The target is a protein from the newts of the Pleurodelinae with a lipocalin/cytosolic fatty-acid binding domain. Its site combines a methionine-rich helical stretch with strands and loops that mix hydrophobic side chains and lysines. Every structure and binding effect described here is predicted by computation, not measured.

Target sequence: MFLGNWYTVVVASNCSQFMKMKSMMKMPVNLITAHENGDLDVLMGFPGKDGCMKKDMYYRMISPGHYTLSTVAQSEVRIAETDYIHNAIEYSRKVSELEVVSAMVKLYAREADVHPGALAHFKMLMTAIGLTEENMVVLPHDVECVPGTF

Starting binder, a 74-residue minibinder: MSEEEKKEYEELLREVQEILEEYRKKPEDRDQAVAEAHQWAIAAIERIIEEIKESKSVEEKIKILRELLEILKE

The two are predicted to dock like this:
């Protein structure tokens, strides 16, 4: 259901490194595949030097829709909302000493276009977790970098 | 193209390439937001370098590299 190809069309975060870099980011395409145990391989393809680059991430399942990165116990990822057909929203955070030290919200879409209704919903969730539009970027679509085709 | 502009372009490009190498050497951070920001920085820097080599005047290359450095050095 949150499997296959997904564009990352909008990102919001309070991470200082994200805030620094957001104006230079381009829309990636993600290939999401599941292991039998429910863990996810997330392969992100984005425009780079030789056309396309890729980054492999491994989401270890805590429970359905709730994951951690493979090695960091204080970092978690949730698939907060999805219609499973057009859009999904991912929330991720790092917690240190019982405080959230970084957060990121992503709007995924099956197509590169940003649907106004999905964006409005994303902004509601972003605001609910304390982020503002200053933390947000609508990622421009450039070269399509579908993992597995390069 | 003046020799001064060519020298400035080459110096700016070298500075950007040094920063790119620093990003490449950093170990992967287990904070997802930081790790993704590093990957996006590498991809963006590499893409910008490729774009300016292919079709930009020296004057525009200098402008783009100055803007990139301003962001990277914040």
């Amino acid at each position: 259901m949150f499997l296959g190809n997904w564009y990352t069309v909008v990102v919001a975060s309070n991470c200082s490194q994200f805030m620094k870099m957001k104006s230079m980011m381009k829309m990636p395409v993600n290939l999401i595949t599941a292991h039998e145990n429910g863990d996810l391989d997330v392969l992100m393809g984005f425009p780079g030097k030789d056309g396309c680059m890729k980054k492999d991430m491994y989401y270890r399942m805590i429970s359905p829709g709730h994951y951690t990165l493979s090695t960091v116990a204080q970092s978690e990822v949730r698939i907060a909302e999805t219609d499973y057909i057009h859009n999904a929203i991912e929330y991720s955070r790092k917690v240190s000493e019982l405080e959230v030290v970084s957060a990121m919200v992503k709007l995924y879409a099956r197509e590169a276009d940003v649907h106004p209704g999905a964006l409005a919903h994303f902004k509601m969730l972003m605001t609910a977790i304390g982020l503002t539009e200053e933390n947000m970027v609508v990622l421009p679509h450039d070269v399509e970098c579908v993992p597995g085709t390069f | 193209m003046s020799e001064e502009e060519k020298k400035e372009y080459e110096e700016l490009l070298r500075e950007v390439q040094e920063i790119l190498e620093e990003y490449r050497k950093k170990p992967e951070d287990r904070d997802q937001a930081v790790a993704e920001a590093h990957q996006w920085a590498i991809a963006a820097i590499e893409r910008i370098i490729e774009e300016i080599k292919e079709s930009k005047s020296v004057e525009e290359k200098i402008k783009i590299l100055r803007e990139l450095l301003e962001i990277l050095k914040e």

The binder engages mainly through its second helix, with the third resting against the target's Lys20, Met21 and Met24. Each mutant is made from, and compared with, the working design, meaning the best so far.

The predicted effect of Gln39Tyr+Arg47Trp on binding is negative. Gln39 lies against the target's Lys55, and Arg47 hydrogen-bonds to the backbone of target Met24, though close to the like-charged Lys26. The mutant cannot be placed reliably, so what the rings do instead is unknown.

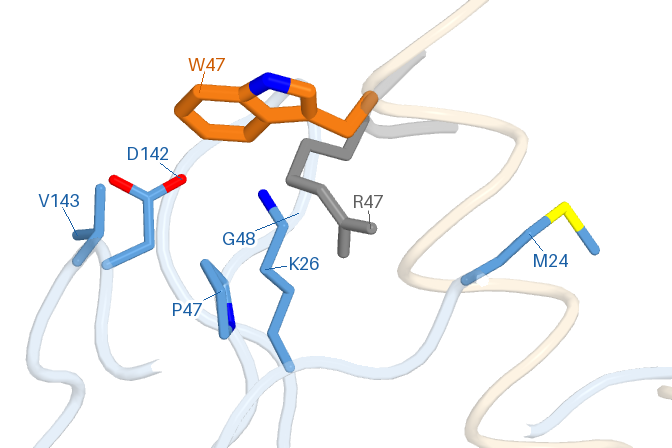
Arg47Trp near target Met24, Lys26 and Pro47, with the old side chain gray, the new one orange and target residues blue. Only one of the repeated predictions is pictured each time, with dashes for its possible hydrogen bonds; only those that persist from model to model count as bonds in the text.

Ile71Val+Leu72Arg leaves the binder's modelled hold much looser. These third-helix residues cover the target's Met24 and Met21. The mutant's pose is uncertain, but shortening one and charging the other plausibly spoils a hydrophobic patch, with target Lys20 nearby to repel the arginine.

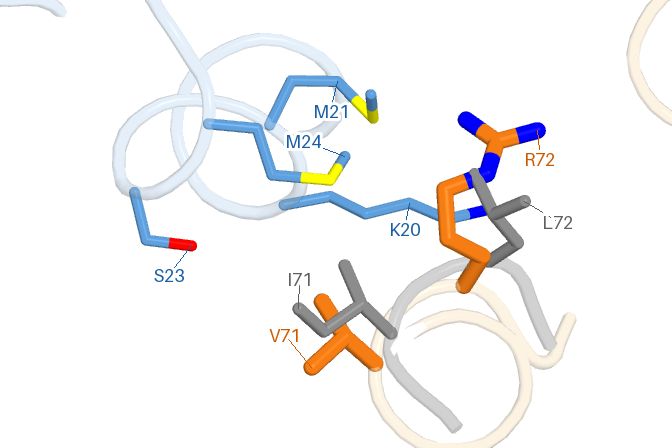
Ile71Val+Leu72Arg laid onto the earlier pose, beside target Lys20, Met21 and Met24.

The computed effect of Tyr23Ile+Asp31Gln+Val34Gln+Arg47Trp is a reduction in binding. Tyr23 only grazes the target, but Asp31 hydrogen-bonds to its Ser102 and Val34 touches its Cys15, while Arg47 again gives way to a ring. No dependable pose emerges to apportion the loss.

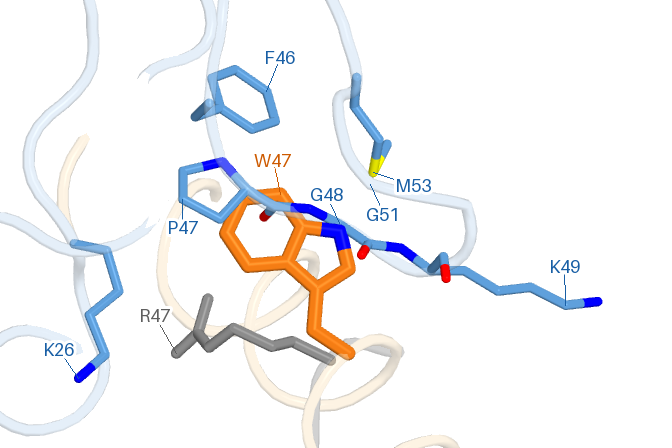
Arg47Trp laid onto the earlier pose, near target Lys26, Phe46 and Pro47.

The Ala43Asp mutant's predicted affinity falls sharply. Ala43 sits against the target's Phe46. The new arrangement is unresolved, but a carboxylate there would probably shed water without finding a compensating partner.

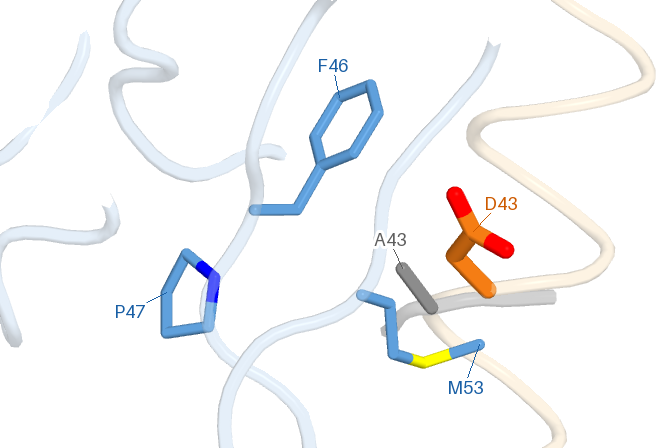
Ala43Asp beside target Phe46, Pro47 and Met53.

Ala33Trp has a negative effect on computed binding. The alanine nestles against target Cys15 and Met104, and the mutant finds no convincing placement. An indole is likely too large for this spot.

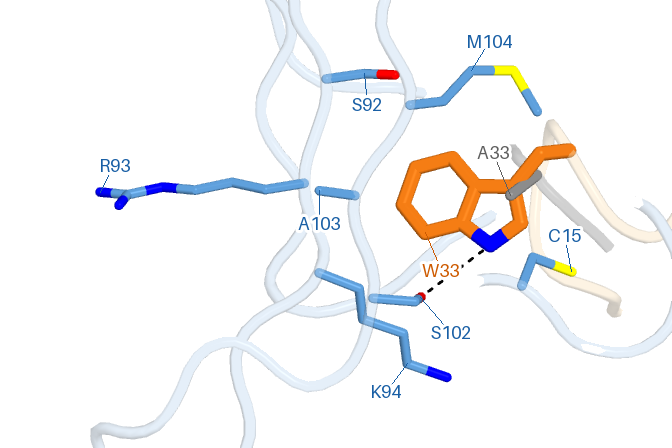
Ala33Trp among target Cys15, Ser102 and Met104.

Gln32Lys+Gln39Tyr+Arg47Trp+Glu50Lys tightens the predicted hold and becomes the working design. Gln32 hydrogen-bonded to the target's Tyr59 and Glu90; Lys32 forms a salt bridge with Glu90 and lays its chain along Tyr59, Leu69 and Val77, despite nearby Lys106. Tyr39 extends beyond target Lys55 to Phe46 and Met53, and hydrogen-bonds to the Lys54 backbone. Trp47 removes the charge beside target Lys26 and reaches Pro47 and Val143, while Lys50 still touches Lys49. The two aromatics lost ground on their own, so Lys32, Lys50 or both apparently tip the balance.

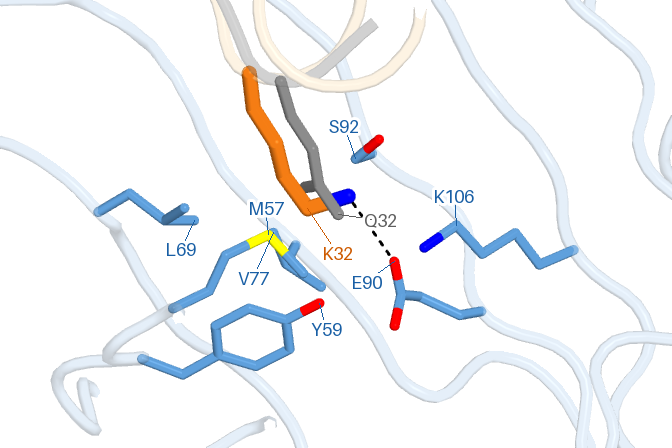
Gln32Lys among target Tyr59, Leu69, Glu90 and Lys106.

With Glu46Gln, the modelled effect is a large reduction in binding. Glu46 contacts the target's Gly48, Lys49 and Met53 and hydrogen-bonds to the Lys49 backbone; glutamine retains only a touch on Lys49. Since the two are nearly the same size, the charge or hydrogen-bonding pattern seems to matter.

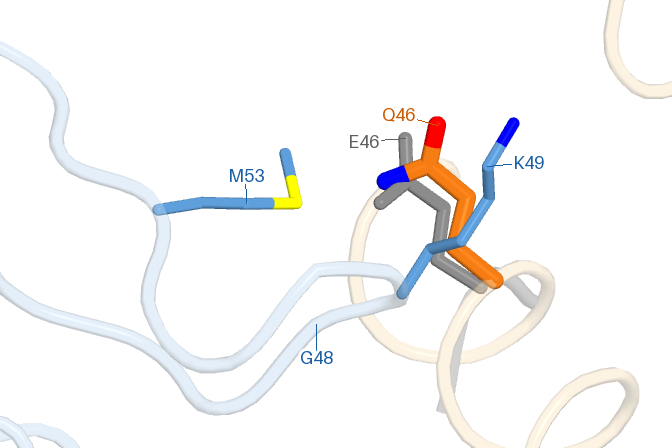
Glu46Gln beside target Gly48, Lys49 and Met53.

Predicted affinity drops steeply for Glu36Met+Ala37Glu+Ile42Leu+Lys50Arg. Methionine cannot keep Glu36's salt bridge to target Lys106, and Ala37, against target Gln17 and Phe18, becomes larger and charged. These look more disruptive than the conservative swaps at 42 and 50, but the pose is too uncertain to tell.

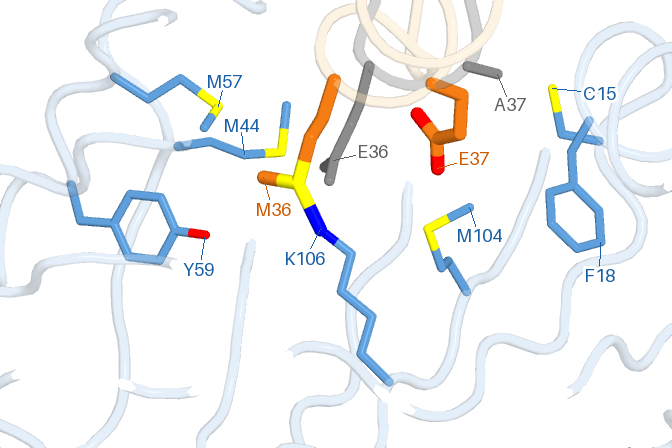
Glu36Met+Ala37Glu near target Phe18, Met104 and Lys106.

The effect of Ile45Met+Ile48Trp+Ile71Thr+Leu72Tyr on computed binding is strongly negative. All four face the target's helical stretch. Met45 loses the isoleucine's contact with Met21, Trp48 adds Lys26 to Met24, Thr71 shifts from Lys20 and Met24 to Met21, and Tyr72 gains Met24 but loses the backbone hydrogen bond to Lys20. The original aliphatic set presumably fits these methionines better.

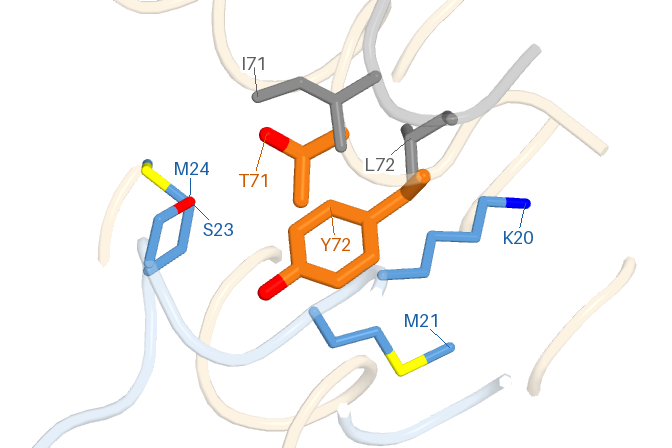
Ile71Thr+Leu72Tyr against target Lys20, Met21 and Met24.

Tyr39Met+Trp40Gln+Trp47Tyr+Leu72Met leaves the predicted hold far looser, with no trustworthy pose. Three aromatic contacts change together, along with Leu72 on target Met21. Trp40 is the likeliest culprit, since it fills a pocket lined by the target's Val11, Met25, Pro28, Phe46 and Leu139, but this mutant does not isolate it.

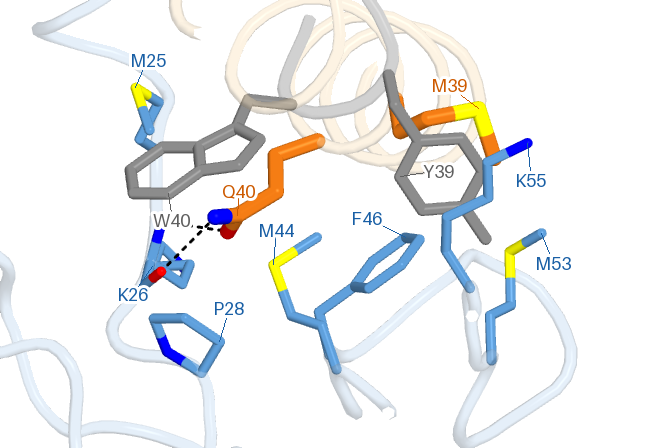
Trp40Gln+Tyr39Met near target Met25, Pro28, Phe46 and Lys55.

Ile42Phe brings a large reduction in modelled binding. Ile42 only brushes the target's Met53, and the mutant cannot be positioned with confidence. So marginal a contact does not explain the loss.

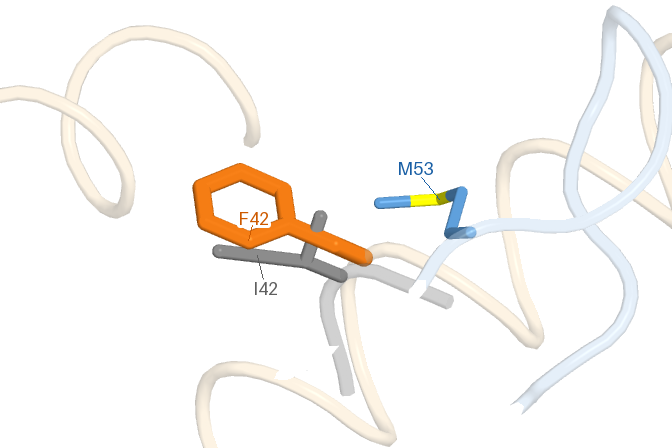
Ile42Phe beside target Met53.

The Arg30Ala+His38Tyr mutant's predicted affinity increases, and both mutations are carried forward. Loop residue 30 merely skims the target either way, whereas Tyr38 settles against target Gln17, which histidine hardly reached. Lys32 gains target Met57 and a backbone hydrogen bond to Ser75, although Glu28 loses its salt bridge to target Lys55 and Tyr39 its hydrogen bond. Either mutation could be responsible.

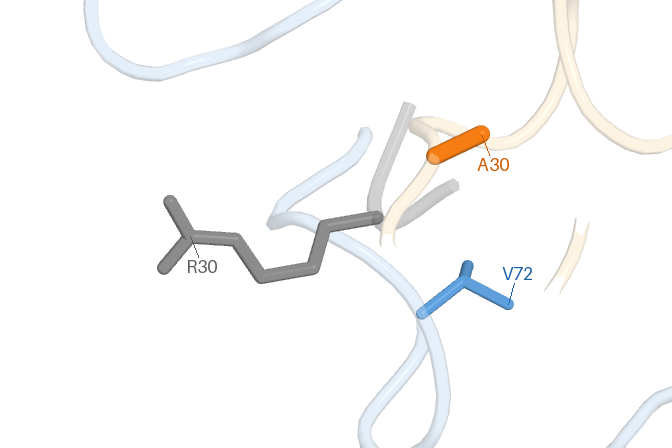
Arg30Ala near target Val72.

Arg24Gln+Tyr38Leu has a strongly negative effect on predicted binding. Gln24 removes a like charge near the target's Lys49 and makes no lasting contact, and Leu38 still meets target Gln17. These local changes explain little, but Trp40 loses target Thr8 and Glu46 loses its hydrogen bond, suggesting that the helix sits differently.

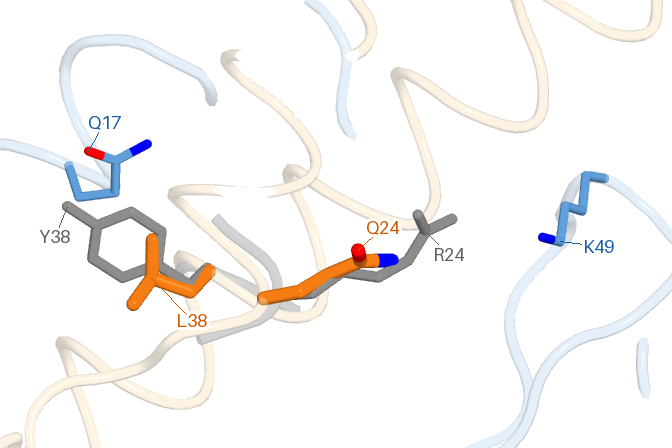
Tyr38Leu+Arg24Gln with target Gln17 and Lys49.

Trp40Gln alone loosens the computed hold greatly. The indole spans its pocket from the target's Thr8 and Val11 to Met104 and Leu139, while glutamine reaches only Met25. Binder residues 42, 43 and 46 also shed contacts, as though the tryptophan anchors the helix.

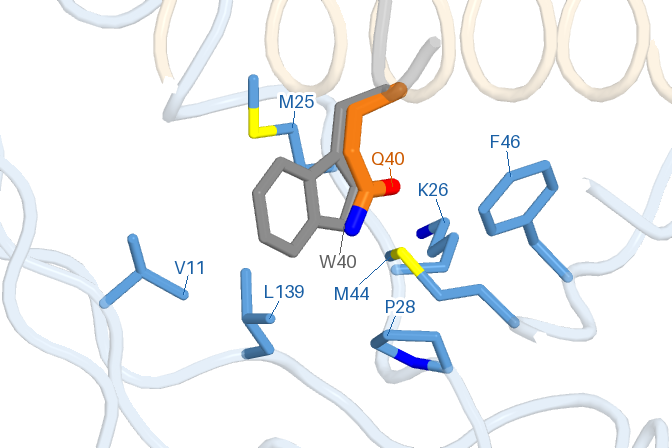
Trp40Gln among target Val11, Met25, Pro28, Phe46 and Leu139.

The predicted effect of Glu36Asp is an improvement, and it joins the working design. Aspartate keeps the salt bridge to target Lys106 and the contact with Met104, remains near the like-charged Glu90, and lets go of Met44 and Met57. Tyr39 now reaches that Met57. Perhaps the shorter side chain supplies the same charge with less crowding.

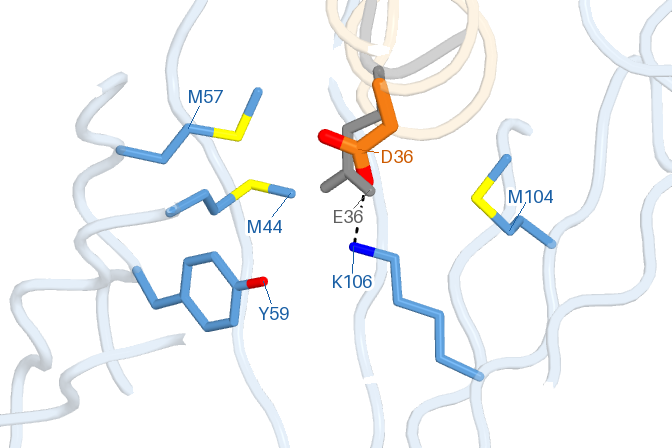
Glu36Asp among target Met44, Met57, Met104 and Lys106.

With Ala37Lys, modelled affinity decreases greatly and the pose becomes unreliable. The alanine fits closely against target Gln17 and Phe18. Glutamate here also accompanied a large loss, so I suspect limited room rather than the sign of the charge.

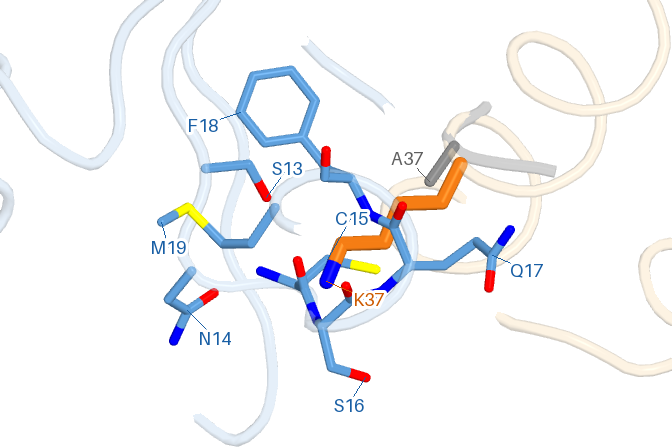
Ala37Lys laid onto the earlier pose, near target Cys15, Gln17 and Phe18.

The computed effect of Glu28Leu+Asp31Gln+Ala37Lys+Ile45Leu is strongly negative, and no credible pose is found. Glu28 has no persistent target contact by now, but Asp31 hydrogen-bonds to target Ser102 and Ile45 touches Met21. Lys37 is enough for a large loss by itself, so we learn little about the others.

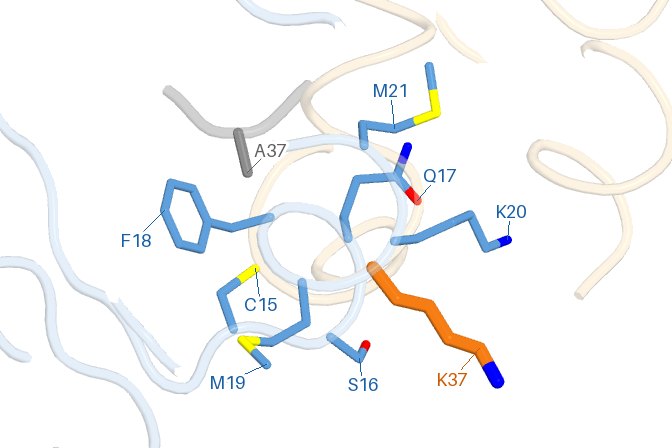
Ala37Lys laid onto the earlier pose, beside target Gln17, Phe18 and Met21.

Ala30Arg+Lys32Gln+Asp36Glu+Tyr39Gln, which restores four starting residues, leaves the predicted hold much looser. Arg30 gains a backbone hydrogen bond to target Lys94, and Glu36 keeps the bridge to Lys106. However, Gln32 retains only target Leu69, losing the hydrogen bonds to Tyr59 and Ser75, and Gln39 retains only Lys55. The thinner packing at 32 and 39 probably contributes.

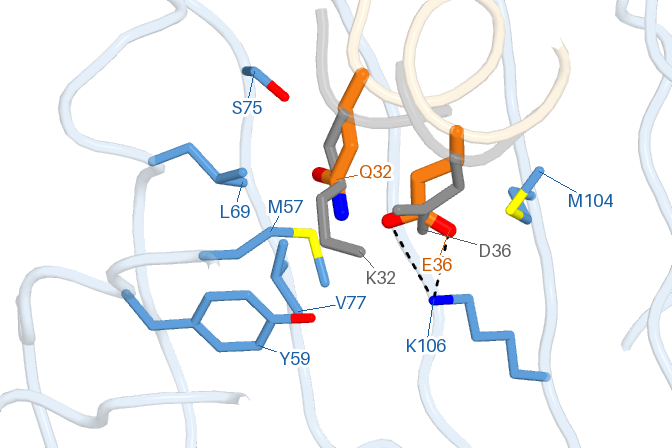
Lys32Gln+Asp36Glu among target Met57, Tyr59, Leu69 and Lys106.

The best design overall carries Arg30Ala+Gln32Lys+Glu36Asp+His38Tyr+Gln39Tyr+Arg47Trp+Glu50Lys. It is predicted to bind far better than the start, with a confidently modelled interface.

Final sequence: MSEEEKKEYEELLREVQEILEEYRKKPEDADKAVADAYYWAIAAIEWIIKEIKESKSVEEKIKILRELLEILKE

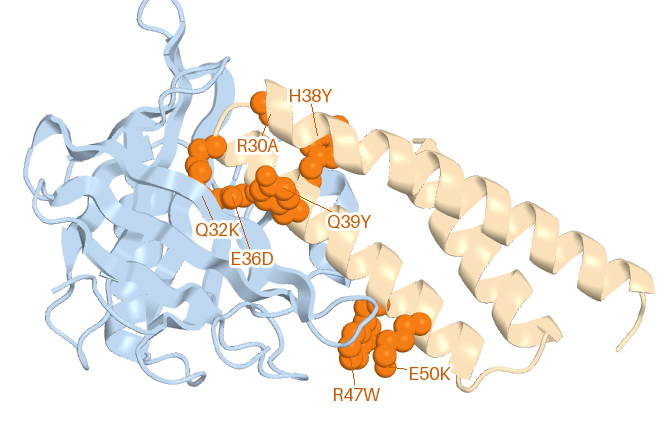
The final complex, with the target pale blue, the binder pale orange and side chains that differ from the start as orange spheres.

For this target, the predictions favor a helix anchored by Trp40 in the hydrophobic pocket, with Asp36 paired to the target's Lys106 and Glu46 at its Lys49 loop. They favor Lys32 along target Tyr59 and Leu69, Tyr38 on Gln17, Tyr39 over Phe46 and Lys55, and Trp47 by Lys26 and Pro47, although these arrive only in combinations, and the rings at 39 and 47 do not help as a pair alone. They also favor keeping alanine at binder positions 33, 37 and 43, isoleucine at 42, and aliphatic residues at 45, 48, 71 and 72 over the target's Met21 and Met24. The changes they disfavor most clearly are adding bulk or charge at those alanines, putting a ring at 42, neutralizing Glu46 and trading Trp40 for a smaller polar residue.